# Nanobody mutations against a Sarumanvirus DUF1737 protein

## The starting design

The target was a DUF1737 domain-containing protein from Sarumanvirus, and the binder was a nanobody (VHH), numbered here sequentially along its chain.

Target sequence: MKRVAIDYLVLGEHGQSLSEFERVVLKHLLRGYELVGGPWHDPQRGCMRQAVVEYQDSEPATQHVQD

Starting nanobody: QVQLVESGGGLVQPGGSLRLSCAASGSIYDNYRRGWYRQAPGKQRELVAHITSDGTIYYADSVKGRFTISRDNAKNTVYLQMNSLKPEDTAVYYCNERIRDSWLLSKNPDDDGDSWGQGTQVTVSS

The two are predicted to dock like this:
Amino acid sequence: MKRVAIDYLVLGEHGQSLSEFERVVLKHLLRGYELVGGPWHDPQRGCMRQAVVEYQDSEPATQHVQD
Amino acid sequence: QVQLVESGGGLVQPGGSLRLSCAASGSIYDNYRRGWYRQAPGKQRELVAHITSDGTIYYADSVKGRFTISRDNAKNTVYLQMNSLKPEDTAVYYCNERIRDSWLLSKNPDDDGDSWGQGTQVTVSS
Repeated sequence: MKRVAIDYLVLGEHGQSLSEFERVVLKHLLRGYELVGGPWHDPQRGCMRQAVVEYQDSEPATQHVQD
Repeated sequence: QVQLVESGGGLVQPGGSLRLSCAASGSIYDNYRRGWYRQAPGKQRELVAHITSDGTIYYADSVKGRFTISRDNAKNTVYLQMNSLKPEDTAVYYCNERIRDSWLLSKNPDDDGDSWGQGTQVTVSS
């Protein structure tokens, strides 16, 4: 069984307030994403950024053909 | 709000093929992920394949080389071509759309940004 990265995003957009950025990060945590590192400031875009990743096991844990 | 309509499920023999369709209507977004999940009785729902609006594709290992996800932007429809079907592919298949647009997610705090179809049954049986 392996954890496979199935999605990866860098969150954050110019024009977002801090609370809007925090809300988007929380939504991704609730969607089952995990944080990759801490947030950073992107001076080129003038916004905060946060990387997140989503995993799935390469074999489903519930696939049992006997019993 | 996006509405998803699945079609194309059915009963086939092992080795057969089916093509699932997932048409989206309602609000249309530029940055999304659409994919197929499946759930067999008594099992957890699992991701089968997804495609992002910019064309990035993922397949679960169990379906690589047999299933193909594709998109027709003019029809706002995503397809799952399922070849070399096996009895273990038997499940209800659900289409999902996940909004990836950070701006839209931040402006709609009560909307989790995920939409699901009602599911279509695929049964592979001799």

All structures and binding effects below were computed, not measured.

The nanobody's CDR3 lay along a target helix carrying E20, R23, V24, K27 and R31, and reached the target loop at E13–Q16. On the target's strands, D7 and E54 formed salt bridges with the binder's R33, R98 and R100, while I6 met the binder's L47, H50 and Y58.

Each variant was built from, and compared with, the parent sequence, meaning the best design up to that point. Mutated positions always belong to the binder.

## CDR3 along the target helix

The first variant was D112→N, at a CDR3 aspartate whose backbone hydrogen-bonded to target R31. It yielded a binder predicted to grip the target more firmly, and became the parent sequence. N112 kept that bond. Binder K43 gained a salt bridge to target E59, while binder L105 lost its backbone bond to target K27. The contacts gave no clear reason, though removing one charge from a run of three aspartates may have eased repulsion within the loop.

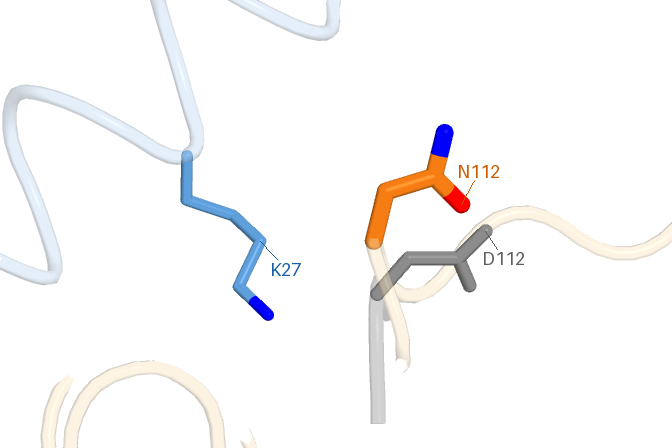
D112→N near target K27, with the old side chain in gray, the new one in orange and target residues in blue. Here and below, any dashes link polar atoms that lie close in one sampled model; a bond that most other predictions lack is treated as absent in the text.

In D30→S + S102→P, the CDR1 aspartate had made no lasting contact, and the CDR3 serine had hydrogen-bonded to target Q16. Predicted binding improved, and both mutations were kept. S30 stayed clear of the target, while P102 rested against target E13 and bonded to Q16 through its backbone. Binder D114 gained a salt bridge to target R31, and the K43 bridge disappeared. Proline may have stiffened the loop in a useful shape, but this pair alone could not establish that.

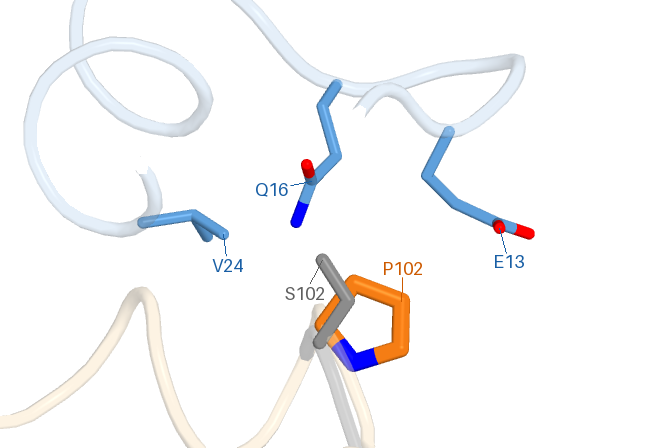
S102→P with target E13, Q16 and V24.

I99→P + N112→D changed two CDR3 residues that each held target R31 by a backbone hydrogen bond. This variant was predicted to bind worse and was dropped. Both bonds survived, and binder R100 and W103 even gained contacts with target D7 and E20, respectively. The contacts did not explain the decline, and either mutation could have contributed.

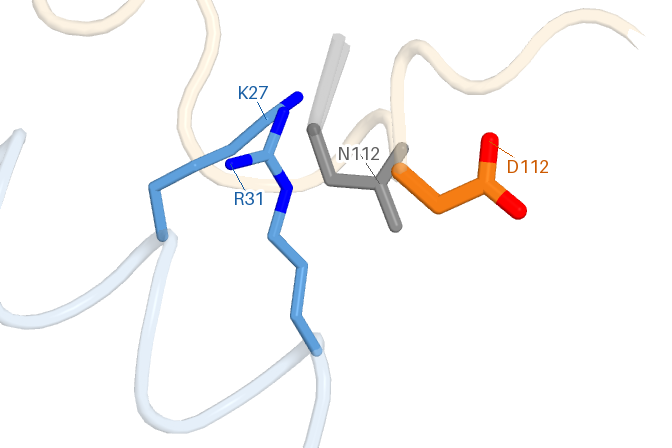
N112→D with target K27 and R31.

T52→S + L104→F + P109→M + D110→S combined one CDR2 mutation with three in CDR3. T52 and L104 had lacked consistent contacts, and P109 and D110 had only grazed target K27. The predicted effect on binding was an improvement, so all four were carried forward.

M109 now lay across target R23, L26 and K27, F104 brushed K27, and neither serine engaged the target. Binder R100 picked up target D7 and L9, and binder L105 picked up V24, although some contacts with target R31 and Y33 were lost. Methionine's flexible, nonpolar chain plausibly suited the hydrocarbon stems of the helix's arginine and lysine, but its share of the gain was not isolated.

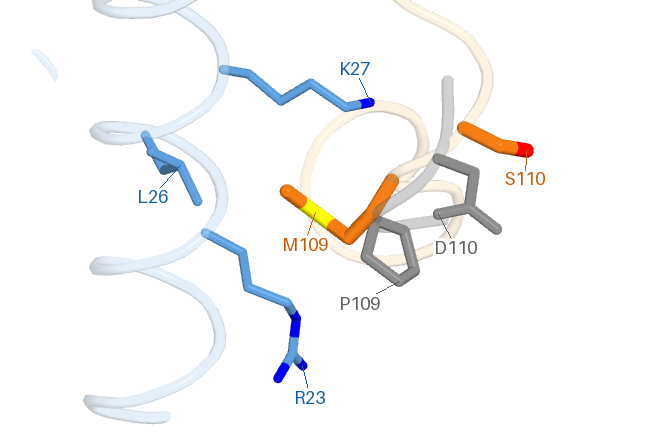
P109→M and D110→S with target R23, L26 and K27.

S30→D + N112→D restored two original aspartates, replacing a serine with no regular contact and an asparagine backbone-bonded to target R31. The resulting binder was expected to grip just about as firmly, and the parent sequence stood. The backbone bond remained, and binder D114 regained its bridge to R31. Any advantage of asparagine at 112 therefore seemed to depend on the surrounding sequence.

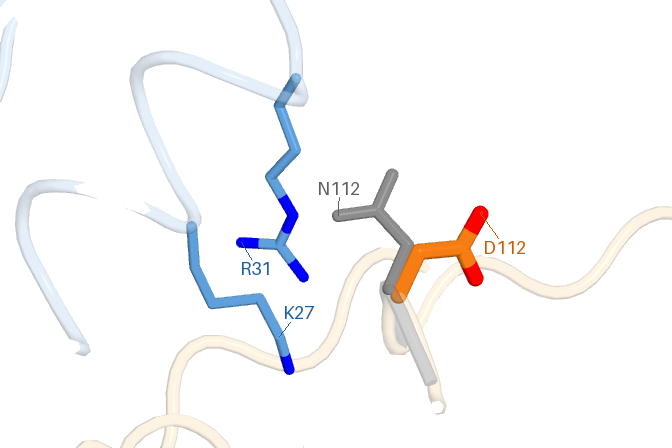
N112→D shown beside target K27 and R31.

L105→T altered a CDR3 leucine that sat against target V24 and K27 and bonded to K27 through its backbone. Modelled binding deteriorated sharply, and leucine was retained. Threonine still touched K27 but had neither the V24 contact nor the hydrogen bond. It was probably too short and polar to cover this nonpolar patch of the helix.

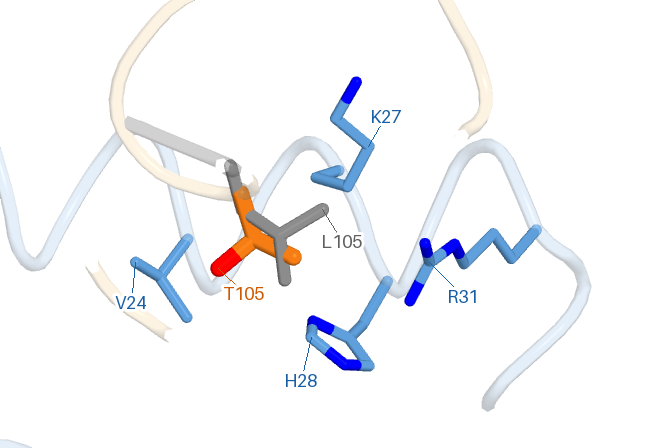
L105→T with target V24, K27, H28 and R31.

L105→R replaced the same leucine, again at its contacts with target V24 and K27. The variant was predicted to bind far worse and was discarded. It could not be placed reliably on the target, so no new contacts could be read. Arginine would have brought positive charge close to target K27 and R31. Together with threonine, it suggested that the site needed a hydrophobic side chain as well as reach.

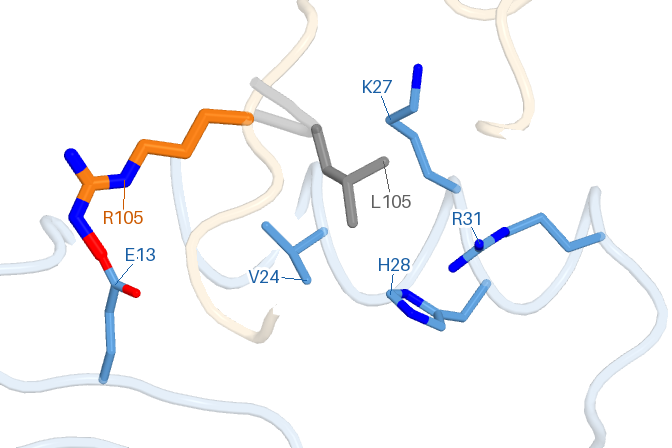
L105→R with target E13, V24, K27, H28 and R31.

R98→D + S106→K changed two well-connected CDR3 residues. R98 had bridged to target E54, hydrogen-bonded to Y33 and leaned on R31 despite their like charges. S106 had touched target E20 and bonded to Q16 and, through the backbone, R23. The computed effect was a large reduction in binding, and neither mutation was kept. No dependable binding geometry emerged. Aspartate may have repelled target E54, or lysine may have crowded the helix near R23.

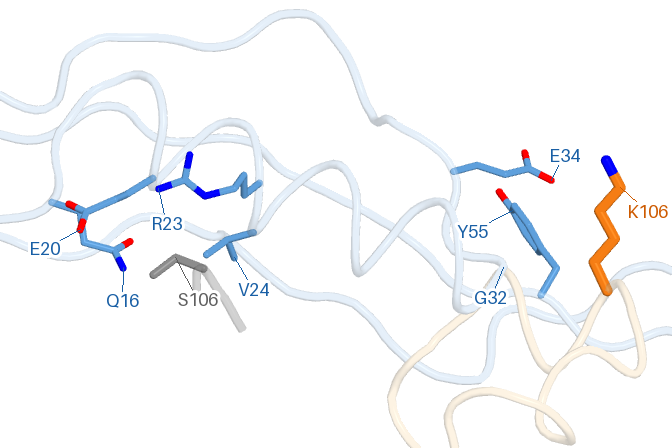
S106→K laid onto the parent's pose, with target residues including Q16, E20, R23 and V24.

I99→P was then tested alone, at the isoleucine whose backbone bonded to target R31. It yielded a binder predicted to hold the target more firmly, and became the parent sequence. P99 kept the bond, binder N112 settled against target L30 and R31, and binder L105 reached R31 again. Binder S106, M109 and D111 lost contacts with target Q16, L26 and K27, respectively.

Proline may have fixed the loop in a shape that closed around R31. Its earlier, poorer showing came with D112 and before the four-mutation change, so the benefit apparently depended on context.

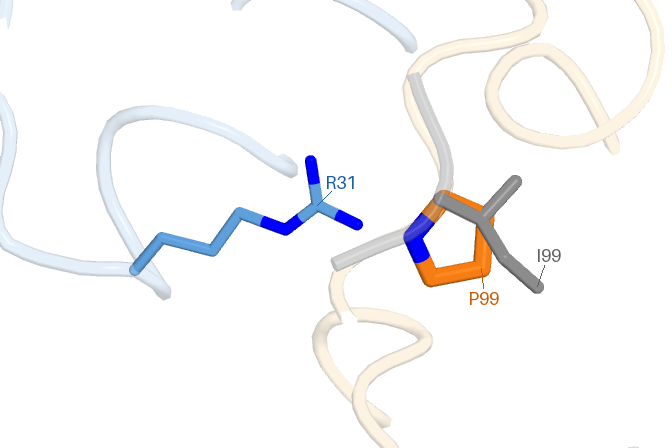
I99→P with target R31.

## The target's strands and the E13–Q16 loop

R100→I replaced a CDR3 arginine that formed a salt bridge with target D7 and lay against L9. Predicted binding deteriorated greatly, and arginine stayed. Isoleucine made only a glancing contact with target R31. Binder P102 lost its bond to target Q16 and binder N112 its packing on the helix, despite a few gains elsewhere. Arginine probably fitted because its stem could cover L9 while its charged tip reached D7.

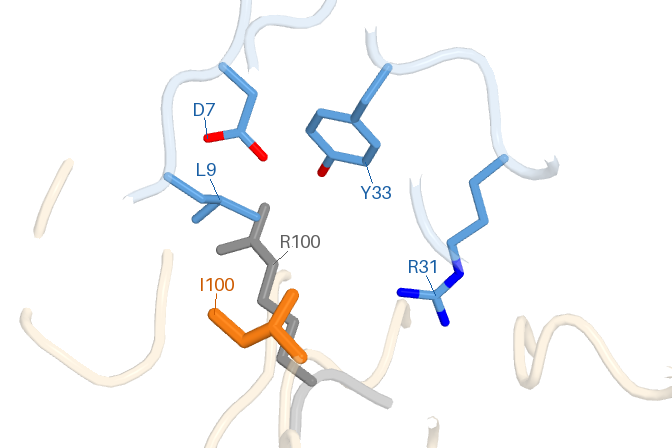
R100→I with target D7, L9, R31 and Y33.

P102→S reverted the proline that touched target E13 and was backbone-bonded to Q16. The variant was expected to bind worse and was set aside. Serine preserved both contacts and added another hydrogen bond to Q16. This single change supported a role for proline in the earlier gain, perhaps because a preorganized loop was worth more than an extra polar contact.

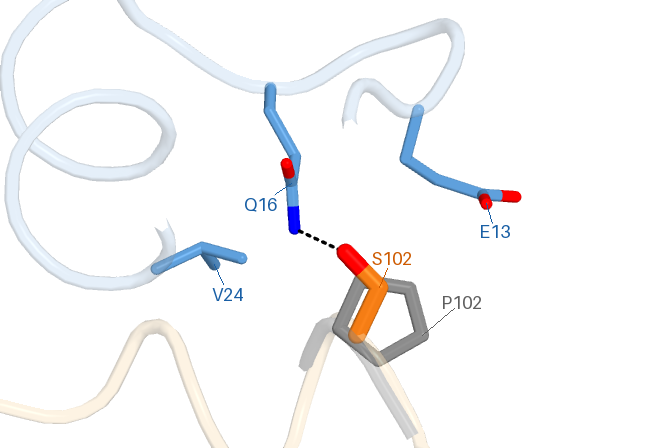
P102→S with target E13, Q16 and V24.

W103→G removed the CDR3 tryptophan ring that covered target E13, G15 and Q16. The modelled effect was a steep reduction in binding, so tryptophan was retained. Glycine made no persistent contact, and the neighboring P102 and L105 lost their backbone bonds to target Q16 and K27. The broad ring likely both covered the target loop and steadied this stretch of CDR3.

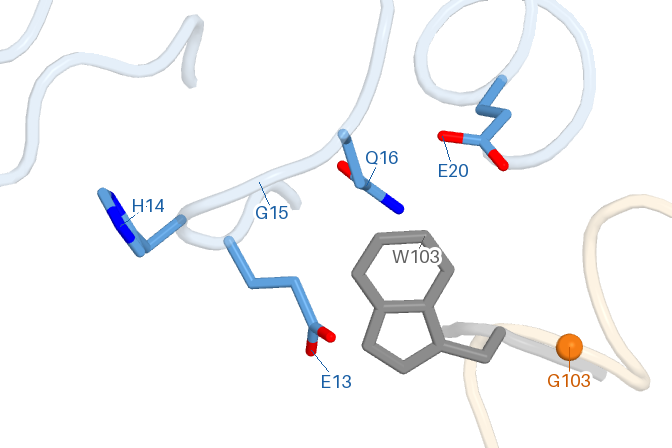
W103→G with target E13, H14, G15, Q16 and E20.

R100→L put another hydrophobic residue in place of the arginine that engaged target D7 and L9. It gave a binder predicted to grip much less firmly, and was not adopted. Its position on the target was too uncertain to interpret. Like isoleucine, leucine could not pair with D7, suggesting that nonpolar bulk was no substitute for arginine's charge and length.

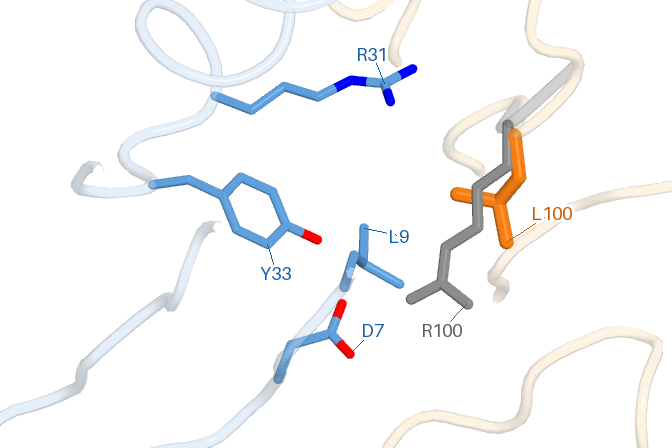
R100→L laid onto the parent's pose, with target D7, L9, R31 and Y33.

In Y58→K + R98→Y, the CDR2 tyrosine had rested on target I6, and the arginine had bridged to target E54 while lying against R31. Computed binding fell heavily, leaving the parent sequence unchanged. The model found no trustworthy arrangement for the complex. Lysine was probably a poor partner for I6, and tyrosine could not form the E54 salt bridge, but the two effects could not be separated.

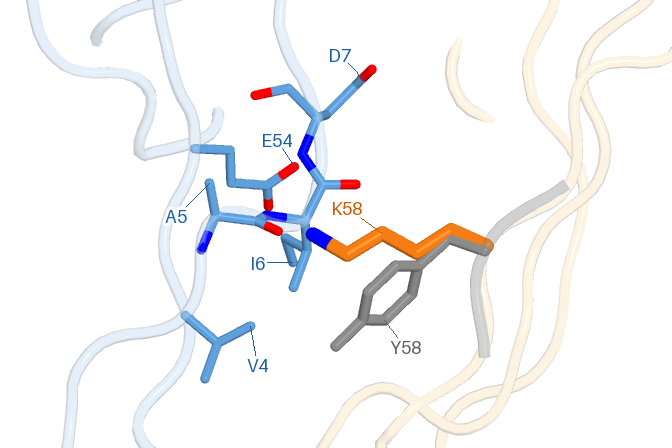
Y58→K laid onto the parent's pose, with target V4, A5, I6, D7 and E54.

Y58→M + P102→R changed the same tyrosine on target I6, along with the proline at target E13 and Q16. This variant was predicted to bind much worse and was dropped. M58 still touched I6. R102 made a salt bridge to target E20, bonded to the backbone of H14 and G15, and lay against E13 and Q16. However, binder W103 lost its hold on that loop. Arginine may have displaced the tryptophan while giving up proline's rigidity, though a cost from M58 could not be excluded.

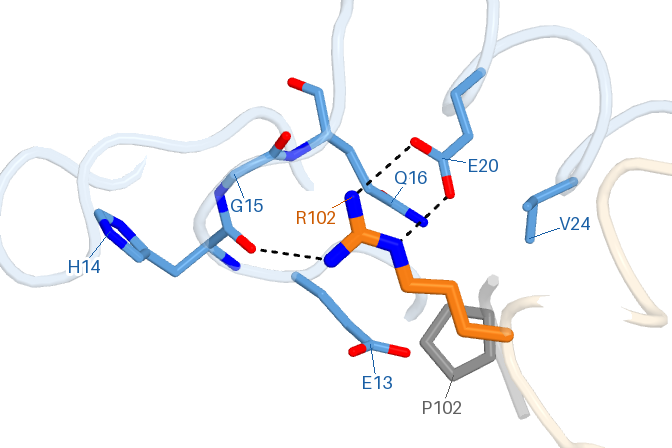
P102→R with target E13, H14, G15, Q16, E20 and V24.

## The helix face around R23 and K27

K107→D reversed the charge of a CDR3 lysine whose backbone bonded to target K27. The predicted effect on binding was a large reduction, and lysine was kept. D107 formed a salt bridge with target R23, and the backbone bond to K27 now came from binder S106. Meanwhile, binder P102 lost its bond to target Q16, and W103 left target E13 and G15. The new charge pair may have drawn CDR3 away from the target loop.

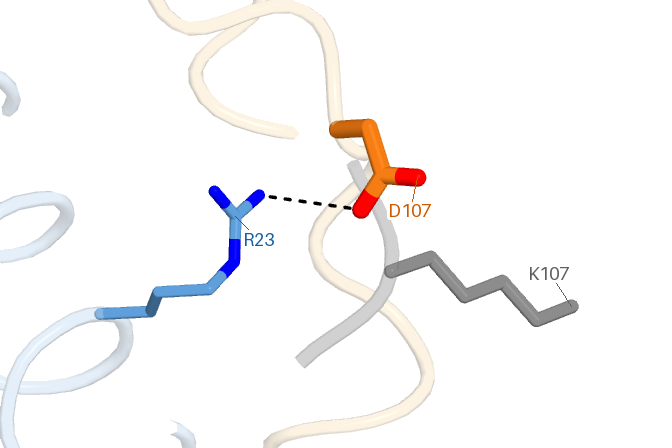
K107→D with target R23, the old binder laid onto the new pose.

S106→G removed the small side chain of a residue that touched target E20 and was backbone-bonded to R23. It yielded a binder expected to grip far less firmly, and was not carried forward. The nanobody shifted on the target, with glycine only skimming R23 and K27. Binder K107 and M109 gained helix contacts, but P102 and W103 again lost contacts with the target loop. Glycine's flexibility probably loosened the turn that positioned them.

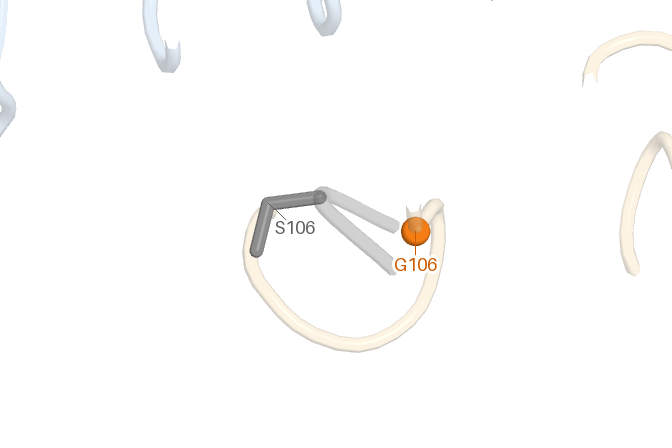
S106→G with the old binder laid onto the new pose and no target residue close enough to be drawn.

## The resulting complex

The best design overall carried D30→S + T52→S + I99→P + S102→P + L104→F + P109→M + D110→S + D112→N. It was predicted to bind far better than the starting nanobody, with a confidently modelled interface.

Final nanobody: QVQLVESGGGLVQPGGSLRLSCAASGSIYSNYRRGWYRQAPGKQRELVAHISSDGTIYYADSVKGRFTISRDNAKNTVYLQMNSLKPEDTAVYYCNERPRDPWFLSKNMSDNGDSWGQGTQVTVSS

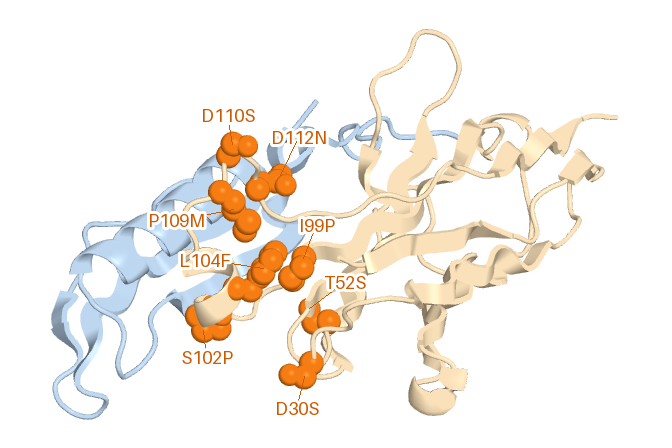
The whole final complex, with the target in pale blue, the binder in pale orange and side chains that differ from the start as orange spheres.

## What the target wants

The predictions favored a CDR3 that held the target's helix, strands and E13–Q16 loop at once. Single mutations pointed to arginine at binder position 100 for target D7 and L9, tryptophan at 103 for the loop, and leucine at 105 for V24 and the stems of K27 and R31. They also favored serine over glycine at 106, lysine over aspartate at 107, and proline at 99 and 102, where it probably stiffened the loop.

Support for the binder's R98 at target E54, Y58 on I6 and M109 on K27 came only from combined mutations. The binder's R33, L47 and H50 contacted the strands but were never varied.

The models disfavored polar or charged residues at 105, aliphatic replacements at 100, and glycine at 103 or 106. They also argued against adding salt bridges to target E20 or R23 at the expense of W103's contacts with the target loop.